# Side-chain swaps in a minibinder against a Tol-Pal thioesterase

The target is the bacterial Tol-Pal system-associated acyl-CoA thioesterase.

Target sequence: MTNKASNKNDTPYALPIRIYYEDTDAGGVVYHSNYLNFFERARTEWLRDLGYEQDVLREEENIVFVVRSVSIDYLKPALFNDEVMATAEIKKIGRSSMEISQKIVRKKNADMEVLASATVVIVCVNTTRFKPVKIPEAIRRAMEVTTNC

Starting binder sequence: SDMIREILEAVVEELKREGAQFYFLELRDYEGTYYYVYAQRRDNVYEFTVEDDNGNVRVYTFDVNQ

Folding the sequences together gives this model.
């Protein structure tokens, strides 16, 4: 239907994802590794929705965002044909790094059931020397507007 | 079938794409077991050291060219 980002000051960015058999084992249970792929997809689309294509950033700005660490809790399995949301929300933004809270959620009655919860640390690095560099100010401002902080 | 190896295969693809030299992963599976993972690249190999909360340690290696 839509992968439109949530508007500022209300809700974190959320990417809708339908679970297909290709995402699952023989029993229809999503592989643990695919949660990481869903999170990466959500971060990519979030940045795109803010107006930034990662290939352009690499080519024209000589920067790339790399994952330094992940802490993930697998709480409940996602299943074939589930409609889930992969969320992304800034927890902390430093000079060269961002700490991002990400969840996979499924609608359950009137509530949203959390299936997996993660904290991902991303570092902005220079592509030539692969050393941390300052997050571009425009990107920082765009991300700060969406975090309700 | 090996949950840890499946996760590490996905992580390796990300590390290769990003050119990363090291990586930390902490996870808790559905049964509540914690795993601590450190990856380091040496030449064309990523070496993952995985420790569970009983102190068991296992090492996995992945060739960058695969």
């Amino acid at each position: 239907m839509t992968n439109k980002a949530s508007n500022k000051n209300d809700t974190p960015y959320a990417l809708p994802i339908r679970i297909y058999y290709e995402d699952t084992d023989a029993g229809g249970v999503v592989y643990h590794s695919n949660y990481l792929n869903f999170f990466e997809r959500a971060r990519t689309e979030w940045l795109r929705d803010l107006g930034y294509e990662q290939d352009v950033l690499r080519e024209e700005e000589n920067i790339v965002f790399v994952v330094r660490s992940v802490s993930i809790d697998y709480l409940k399995p996602a299943l074939f044909n589930d409609e889930v949301m992969a969320t992304a929300e800034i927890k902390k933004i430093g000079r060269s790094s961002m700490e991002i809270s990400q969840k996979i959620v499924r609608k359950k009655n009137a509530d949203m059931e959390v299936l997996a919860s993660a904290t991902v640390v991303i570092v902005c690095v220079n592509t030539t020397r692969f050393k941390p560099v300052k997050i571009p100010e425009a990107i920082r401002r765009a991300m700060e507007v969406t975090t309700n902080c | 079938s090996d949950m840890i190896r499946e996760i590490l295969e996905a992580v390796v693809e990300e590390l290769k794409r990003e050119g990363a030299q090291f990586y930390f992963l902490e996870l808790r599976d559905y049964e509540g077991t914690y795993y601590y993972v450190y990856a380091q690249r040496r030449d064309n190999v990523y070496e993952f050291t995985v420790e569970d909360d009983n102190g068991n340690v296992r090492v996995y290696t992945f060739d960058v060219n695969q």

Every structure and binding outcome here comes from computation, not from experiment.

## Trial 1: M3Q + D29L

With M3Q + D29L, predicted affinity is far lower than for the starting design, our initial baseline. Binder M3, in the first helix, rests against target H32, while binder D29, in the first strand, only grazes target Y74. The model cannot place the variant reliably, so there are no new contacts to read, and either swap could be responsible.

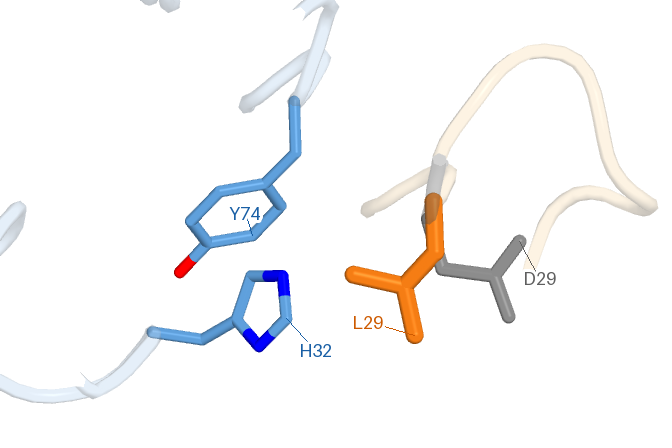
The D29L swap, with the old side chain in gray, the new one in orange, and target H32 and Y74 in blue. These views use one predicted model apiece and draw its polar contacts as dashes; the description keeps to bonds found in a majority of the models.

## Trial 2: L25Y

L25Y makes the design far less likely to bind, by the model. Binder L25 sits in the first strand and leans on target V70, an ordinary pairing of aliphatic side chains. The tyrosine variant has no dependable pose, but a reasonable inference is that a larger ring with a polar tip fits this spot poorly.

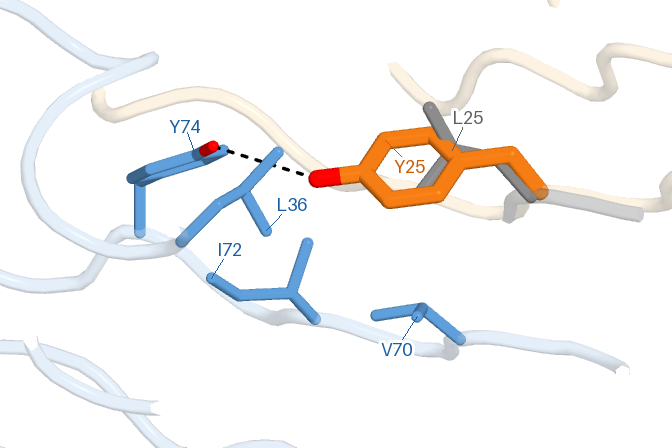
The binder's L25Y swap beside target L36, V70, I72 and Y74.

## Trial 3: I7H

Predicted affinity is much lower with I7H. From the first helix, binder I7 touches target H32 and Y74, giving both rings a nonpolar surface to lie against. Histidine is flatter and more polar and probably replaces that surface badly, though its own placement is uncertain.

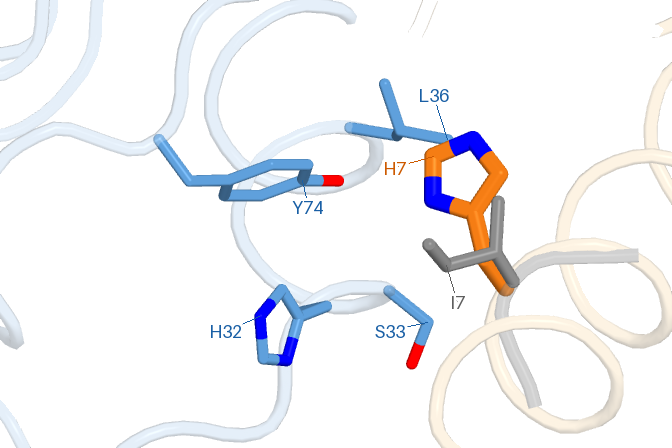
I7H laid onto the baseline pose, with target H32, S33, L36 and Y74.

## Trial 4: L27Q + Y30L

The model rates L27Q + Y30L as far less likely to bind. Binder L27, in the first strand, meets target Y74. Binder Y30, in the loop that follows, nestles among target H32, Y74, L75, K76 and P77 and hydrogen-bonds to target Y35. One swap makes a greasy contact polar, and the other removes a ring and its hydroxyl. No reliable complex emerges, and this trial cannot divide the cost between them.

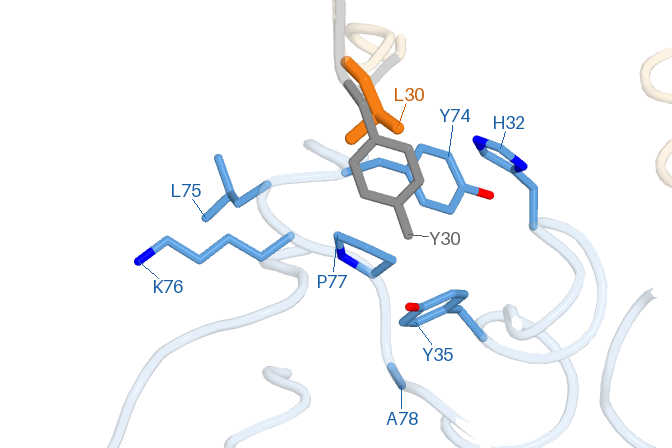
Y30L superimposed on the baseline pose, among target H32, Y35 and Y74 through A78.

## Trial 5: I7L + Y30N

Combining I7L + Y30N gives far lower predicted affinity. Leucine keeps binder position 7 hydrophobic but moves the branch point of the side chain that met target H32 and Y74. Asparagine at binder position 30 can form hydrogen bonds, yet is probably too short to reach target Y35. With two swaps and an unresolved pose, we cannot tell whether leucine alone would be tolerated.

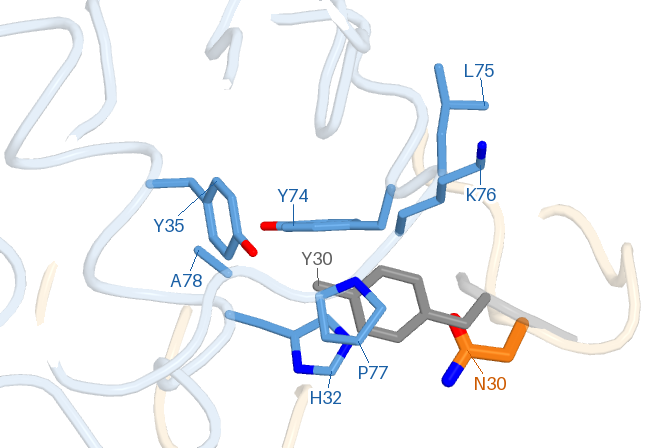
Y30N laid onto the baseline pose, with target H32, Y35 and Y74 through A78.

## Trial 6: I7Y

I7Y leaves the binder much less likely to bind, by the model. An aromatic ring could in principle stack with target H32 or Y74, the isoleucine's partners, but no convincing arrangement appears. Taken with I7H, this suggests that the space suits a compact aliphatic side chain better than a ring.

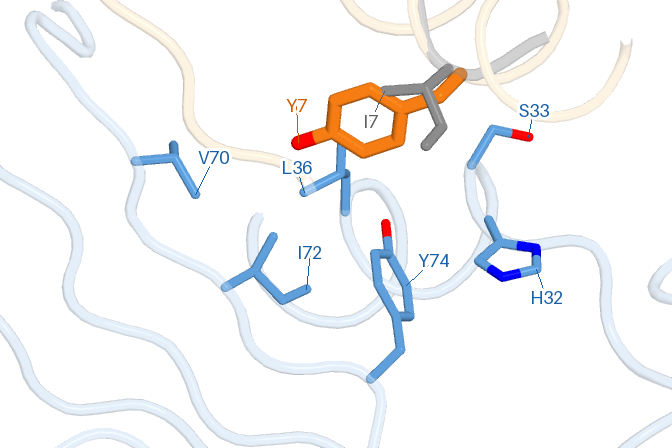
I7Y overlaid on the baseline pose, near target H32, S33, L36, V70, I72 and Y74.

## Trial 7: Y30L

On its own, Y30L lowers predicted affinity. Leucine keeps some hydrophobic bulk, but it cannot hydrogen-bond to target Y35 or offer a broad, flat face to the target stretch from Y74 to P77. Those are plausible causes, although the variant's pose is uncertain. The drop is smaller than in trial 4, which hints that L27Q carries a cost of its own.

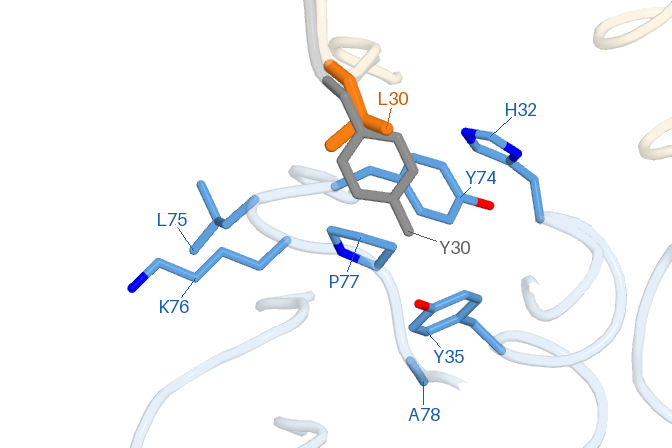
The Y30L swap among target H32, Y35 and Y74 through A78.

## Trial 8: Y30V

By the model, the Y30V variant is far less likely to bind. Valine is shorter than leucine and branches next to the backbone, so it presumably fills even less of the space between target H32, Y35 and P77. The model finds no trustworthy placement, and the starting design remains the baseline.

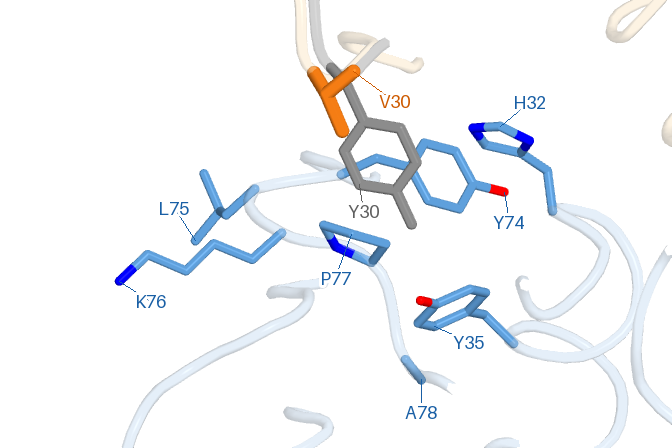
The Y30V swap, with target H32, Y35 and Y74 through A78 around it.

## Trial 9: E6R

Predicted affinity is higher with E6R, and the swap joins the baseline. Binder E6, in the first helix, simply lies against target Y31. Arginine keeps that packing and adds a hydrogen bond to the same residue. Its long stem and hydrogen-donating tip make a natural match for a tyrosine, which may explain the gain.

The rest of the helix adjusts too. Binder I7 gains contact with target S33 and gives up target Y74, while binder R17 picks up a hydrogen bond, involving the backbone, with target R58. Some of the benefit could come from these shifts.

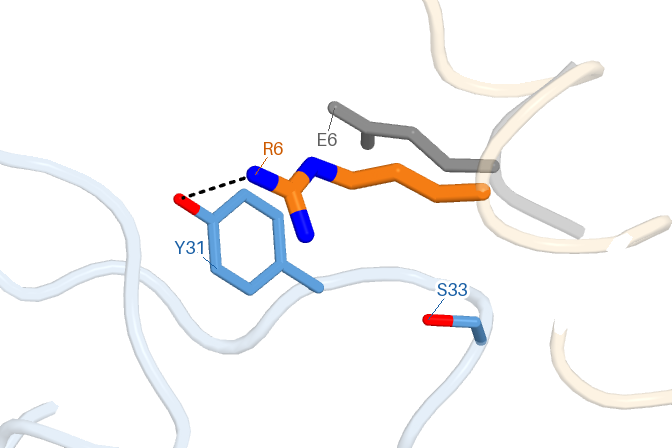
The binder's E6R swap next to target Y31 and S33.

## Trial 10: F22V + Y30V

Against the new baseline, F22V + Y30V has far lower predicted affinity. Binder F22, in the first strand, lies against target R68, and binder Y30 still holds its place by target Y35 and Y74. Both rings give way to a small branched side chain, and the complex can no longer be modelled with confidence. Y30V alone is already very costly in trial 8, so this says little about F22V.

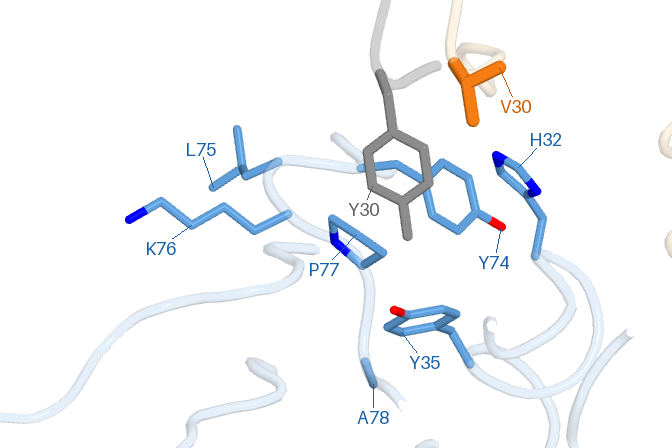
Y30V placed onto the baseline pose, with target H32, Y35 and Y74 through A78.

## Trial 11: D29N

The model finds the binder far less likely to bind with D29N. Binder D29 only brushes target H32 and Y74, and asparagine removes its charge while keeping nearly the same shape. The variant has no reliable pose, and the aspartate's slight contacts do not explain so large a fall.

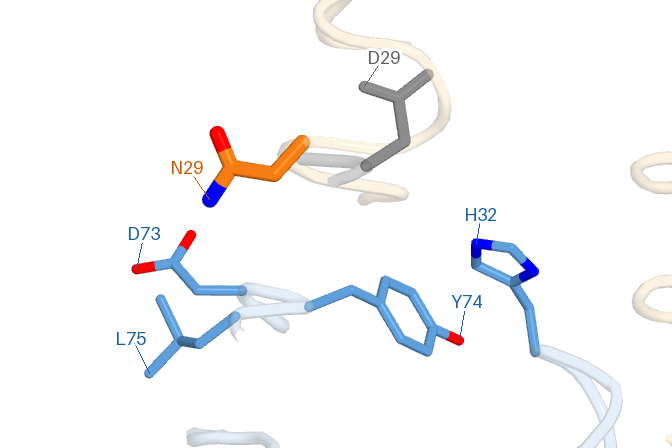
D29N laid onto the baseline pose, beside target H32, D73, Y74 and L75.

## Trial 12: Y30Q

Y30Q sends predicted affinity far lower. Glutamine is polar and reaches further than asparagine, but the model cannot settle on a complex in which it replaces the tyrosine beside target Y35. Aliphatic and amide replacements have now both lost ground. The likely reading is that this site favors a rigid ring for packing together with a hydroxyl at its far end.

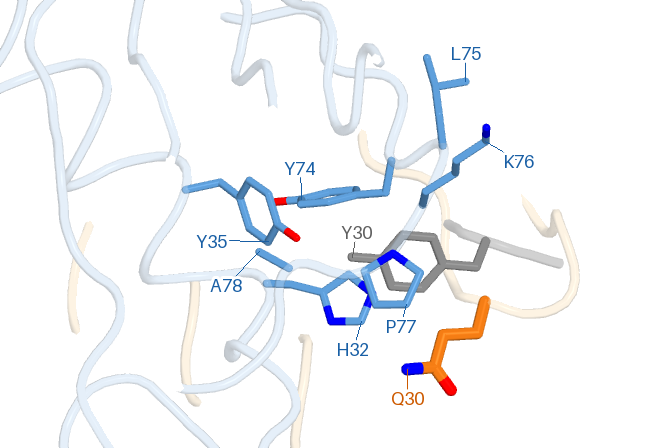
Y30Q superimposed on the baseline pose, among target H32, Y35 and Y74 through A78.

## Trial 13: R6A

With R6A, the design is much less likely to bind, by the model. Binder R6 both packs against target Y31 and hydrogen-bonds to it, whereas alanine does neither and merely grazes target S33. Glutamate and arginine each reach Y31, so length seems to secure the contact, with arginine's hydrogen bond adding to it. R6 stays in the baseline.

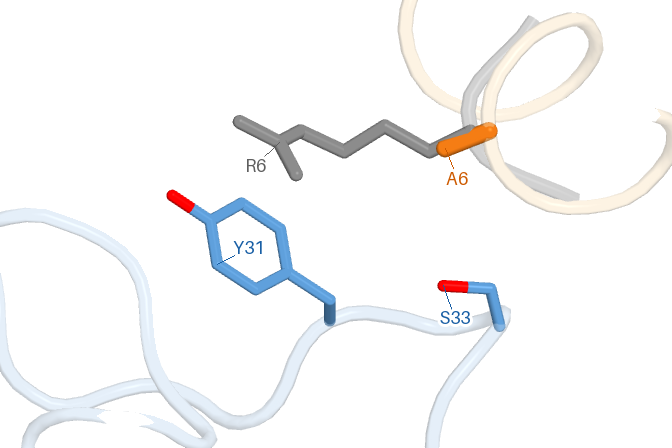
The R6A swap beside target Y31 and S33.

## Trial 14: A10V + E26H

Predicted affinity is far higher with A10V + E26H, and both swaps are carried forward. Binder A10, in the first helix, scarcely reaches target S33 and N37. Valine packs against both and also meets target L36, apparently filling a gap between the binder's helix and the target's.

In the first strand, binder E26 makes backbone hydrogen bonds with target V70 and I72, and it also touches and hydrogen-bonds to target S71. Histidine keeps the backbone pairing but loses the S71 contacts. The added packing makes valine the tempting explanation, but neither swap is tested alone, so the credit belongs to the pair.

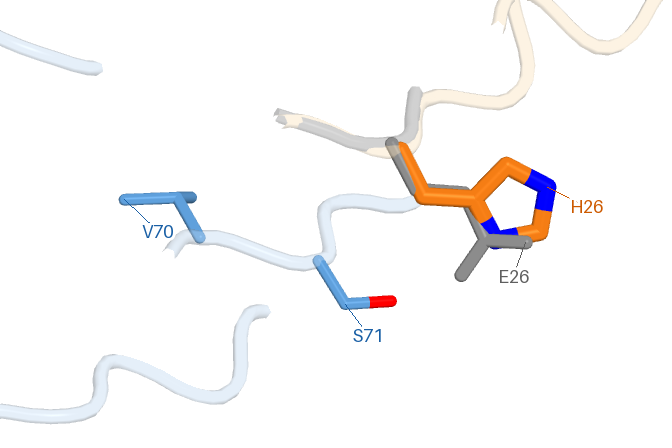
The binder's E26H swap alongside target V70 and S71.

## Trial 15: I7T + Y23G

Compared with this baseline, I7T + Y23G is far less likely to bind, by the model. Binder I7 contacts target H32 and S33, and the smaller, more polar threonine keeps only S33. Binder Y23, in the first strand, covers target V67 and V70. Glycine gives up that packing and makes a backbone hydrogen bond with target R68, while binder F24 loses its own to the same residue.

Further away, binder R6 loses its hydrogen bond to target Y31, and binder E18 loses its bond to the backbone of target V67. A new contact between binder A20 and target V66 does not appear to compensate. Removing hydrophobic bulk may loosen the seating of both helix and strand, though the two swaps cannot be separated.

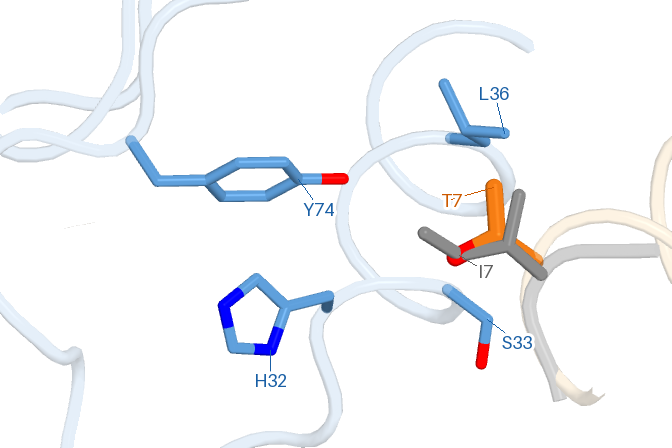
The I7T swap with target H32, S33, L36 and Y74.

## Trial 16: D29N

Repeated on the baseline that now includes V10 and H26, D29N leaves predicted affinity about the same, and it is not kept. Asparagine brushes target H32 and Y74 just as aspartate does, although neighboring binder R28 loses its salt bridge to target D73. The contrast with trial 11 suggests that the improved interface can absorb a change that the earlier one could not. A swap's effect can depend on the design that receives it.

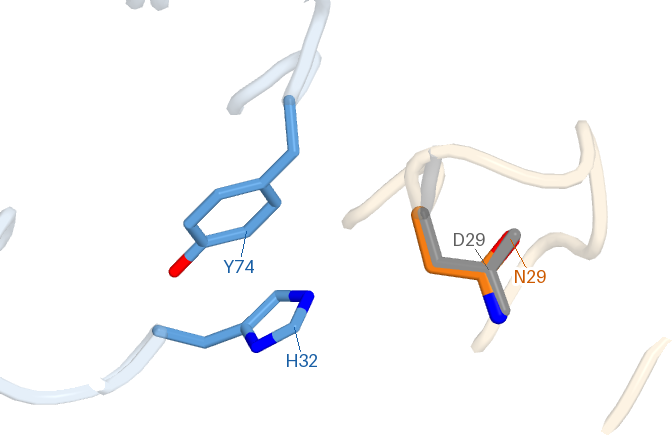
The D29N swap next to target H32 and Y74.

## The design with E6R + A10V + E26H

The best design overall comes from trial 14. It carries E6R + A10V + E26H, its predicted affinity is far higher than that of the start, and its interface is modelled with confidence.

Final binder sequence: SDMIRRILEVVVEELKREGAQFYFLHLRDYEGTYYYVYAQRRDNVYEFTVEDDNGNVRVYTFDVNQ

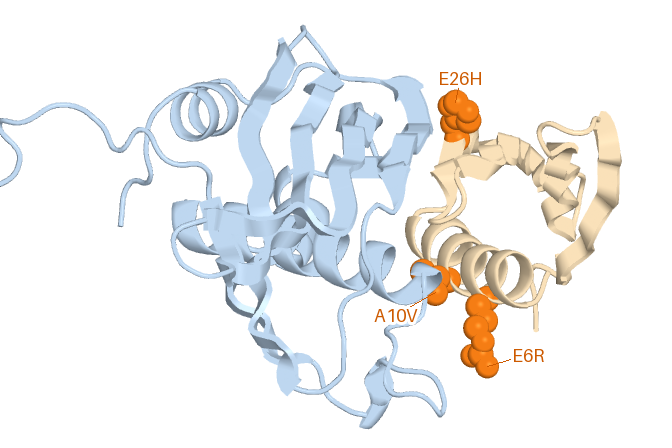
The whole final complex, with the target in pale blue, the binder in pale orange, and the side chains changed by E6R + A10V + E26H as orange spheres.

## What this target wants from a binder

The predictions favor a binder that lays a strand alongside the target's own. Binder F24, H26 and R28 make backbone hydrogen bonds along target R68, V70, I72 and Y74, and position 26 maintains this pairing as either glutamate or histidine. Hydrophobic side chains flank it: binder F22 on target R68, Y23 on target V67 and V70, L25 on target V70, and L27 on target Y74. Binder R28 adds a salt bridge to target D73, which appears dispensable in the final design.

Along the binder's helix, the model prefers arginine at position 6 for target Y31 and isoleucine at 7 for target H32 and S33. Valine at 10, favored together with H26, fits against target S33, L36 and N37. Binder M3 covers target H32, binder E14 forms a salt bridge with target R43, and binder E18 bonds to the backbone of target V67, though none of these is probed alone. In the binder's loop, tyrosine at 30 outperforms every replacement tried, probably because it both packs broadly and hydrogen-bonds to target Y35.

The predictions argue against rings at binder position 7, tyrosine at 25, alanine at 6, and aliphatic or amide side chains at 30. Trimming I7 and Y23 together is also costly, and D29 is safest left as aspartate despite how little of the target it touches.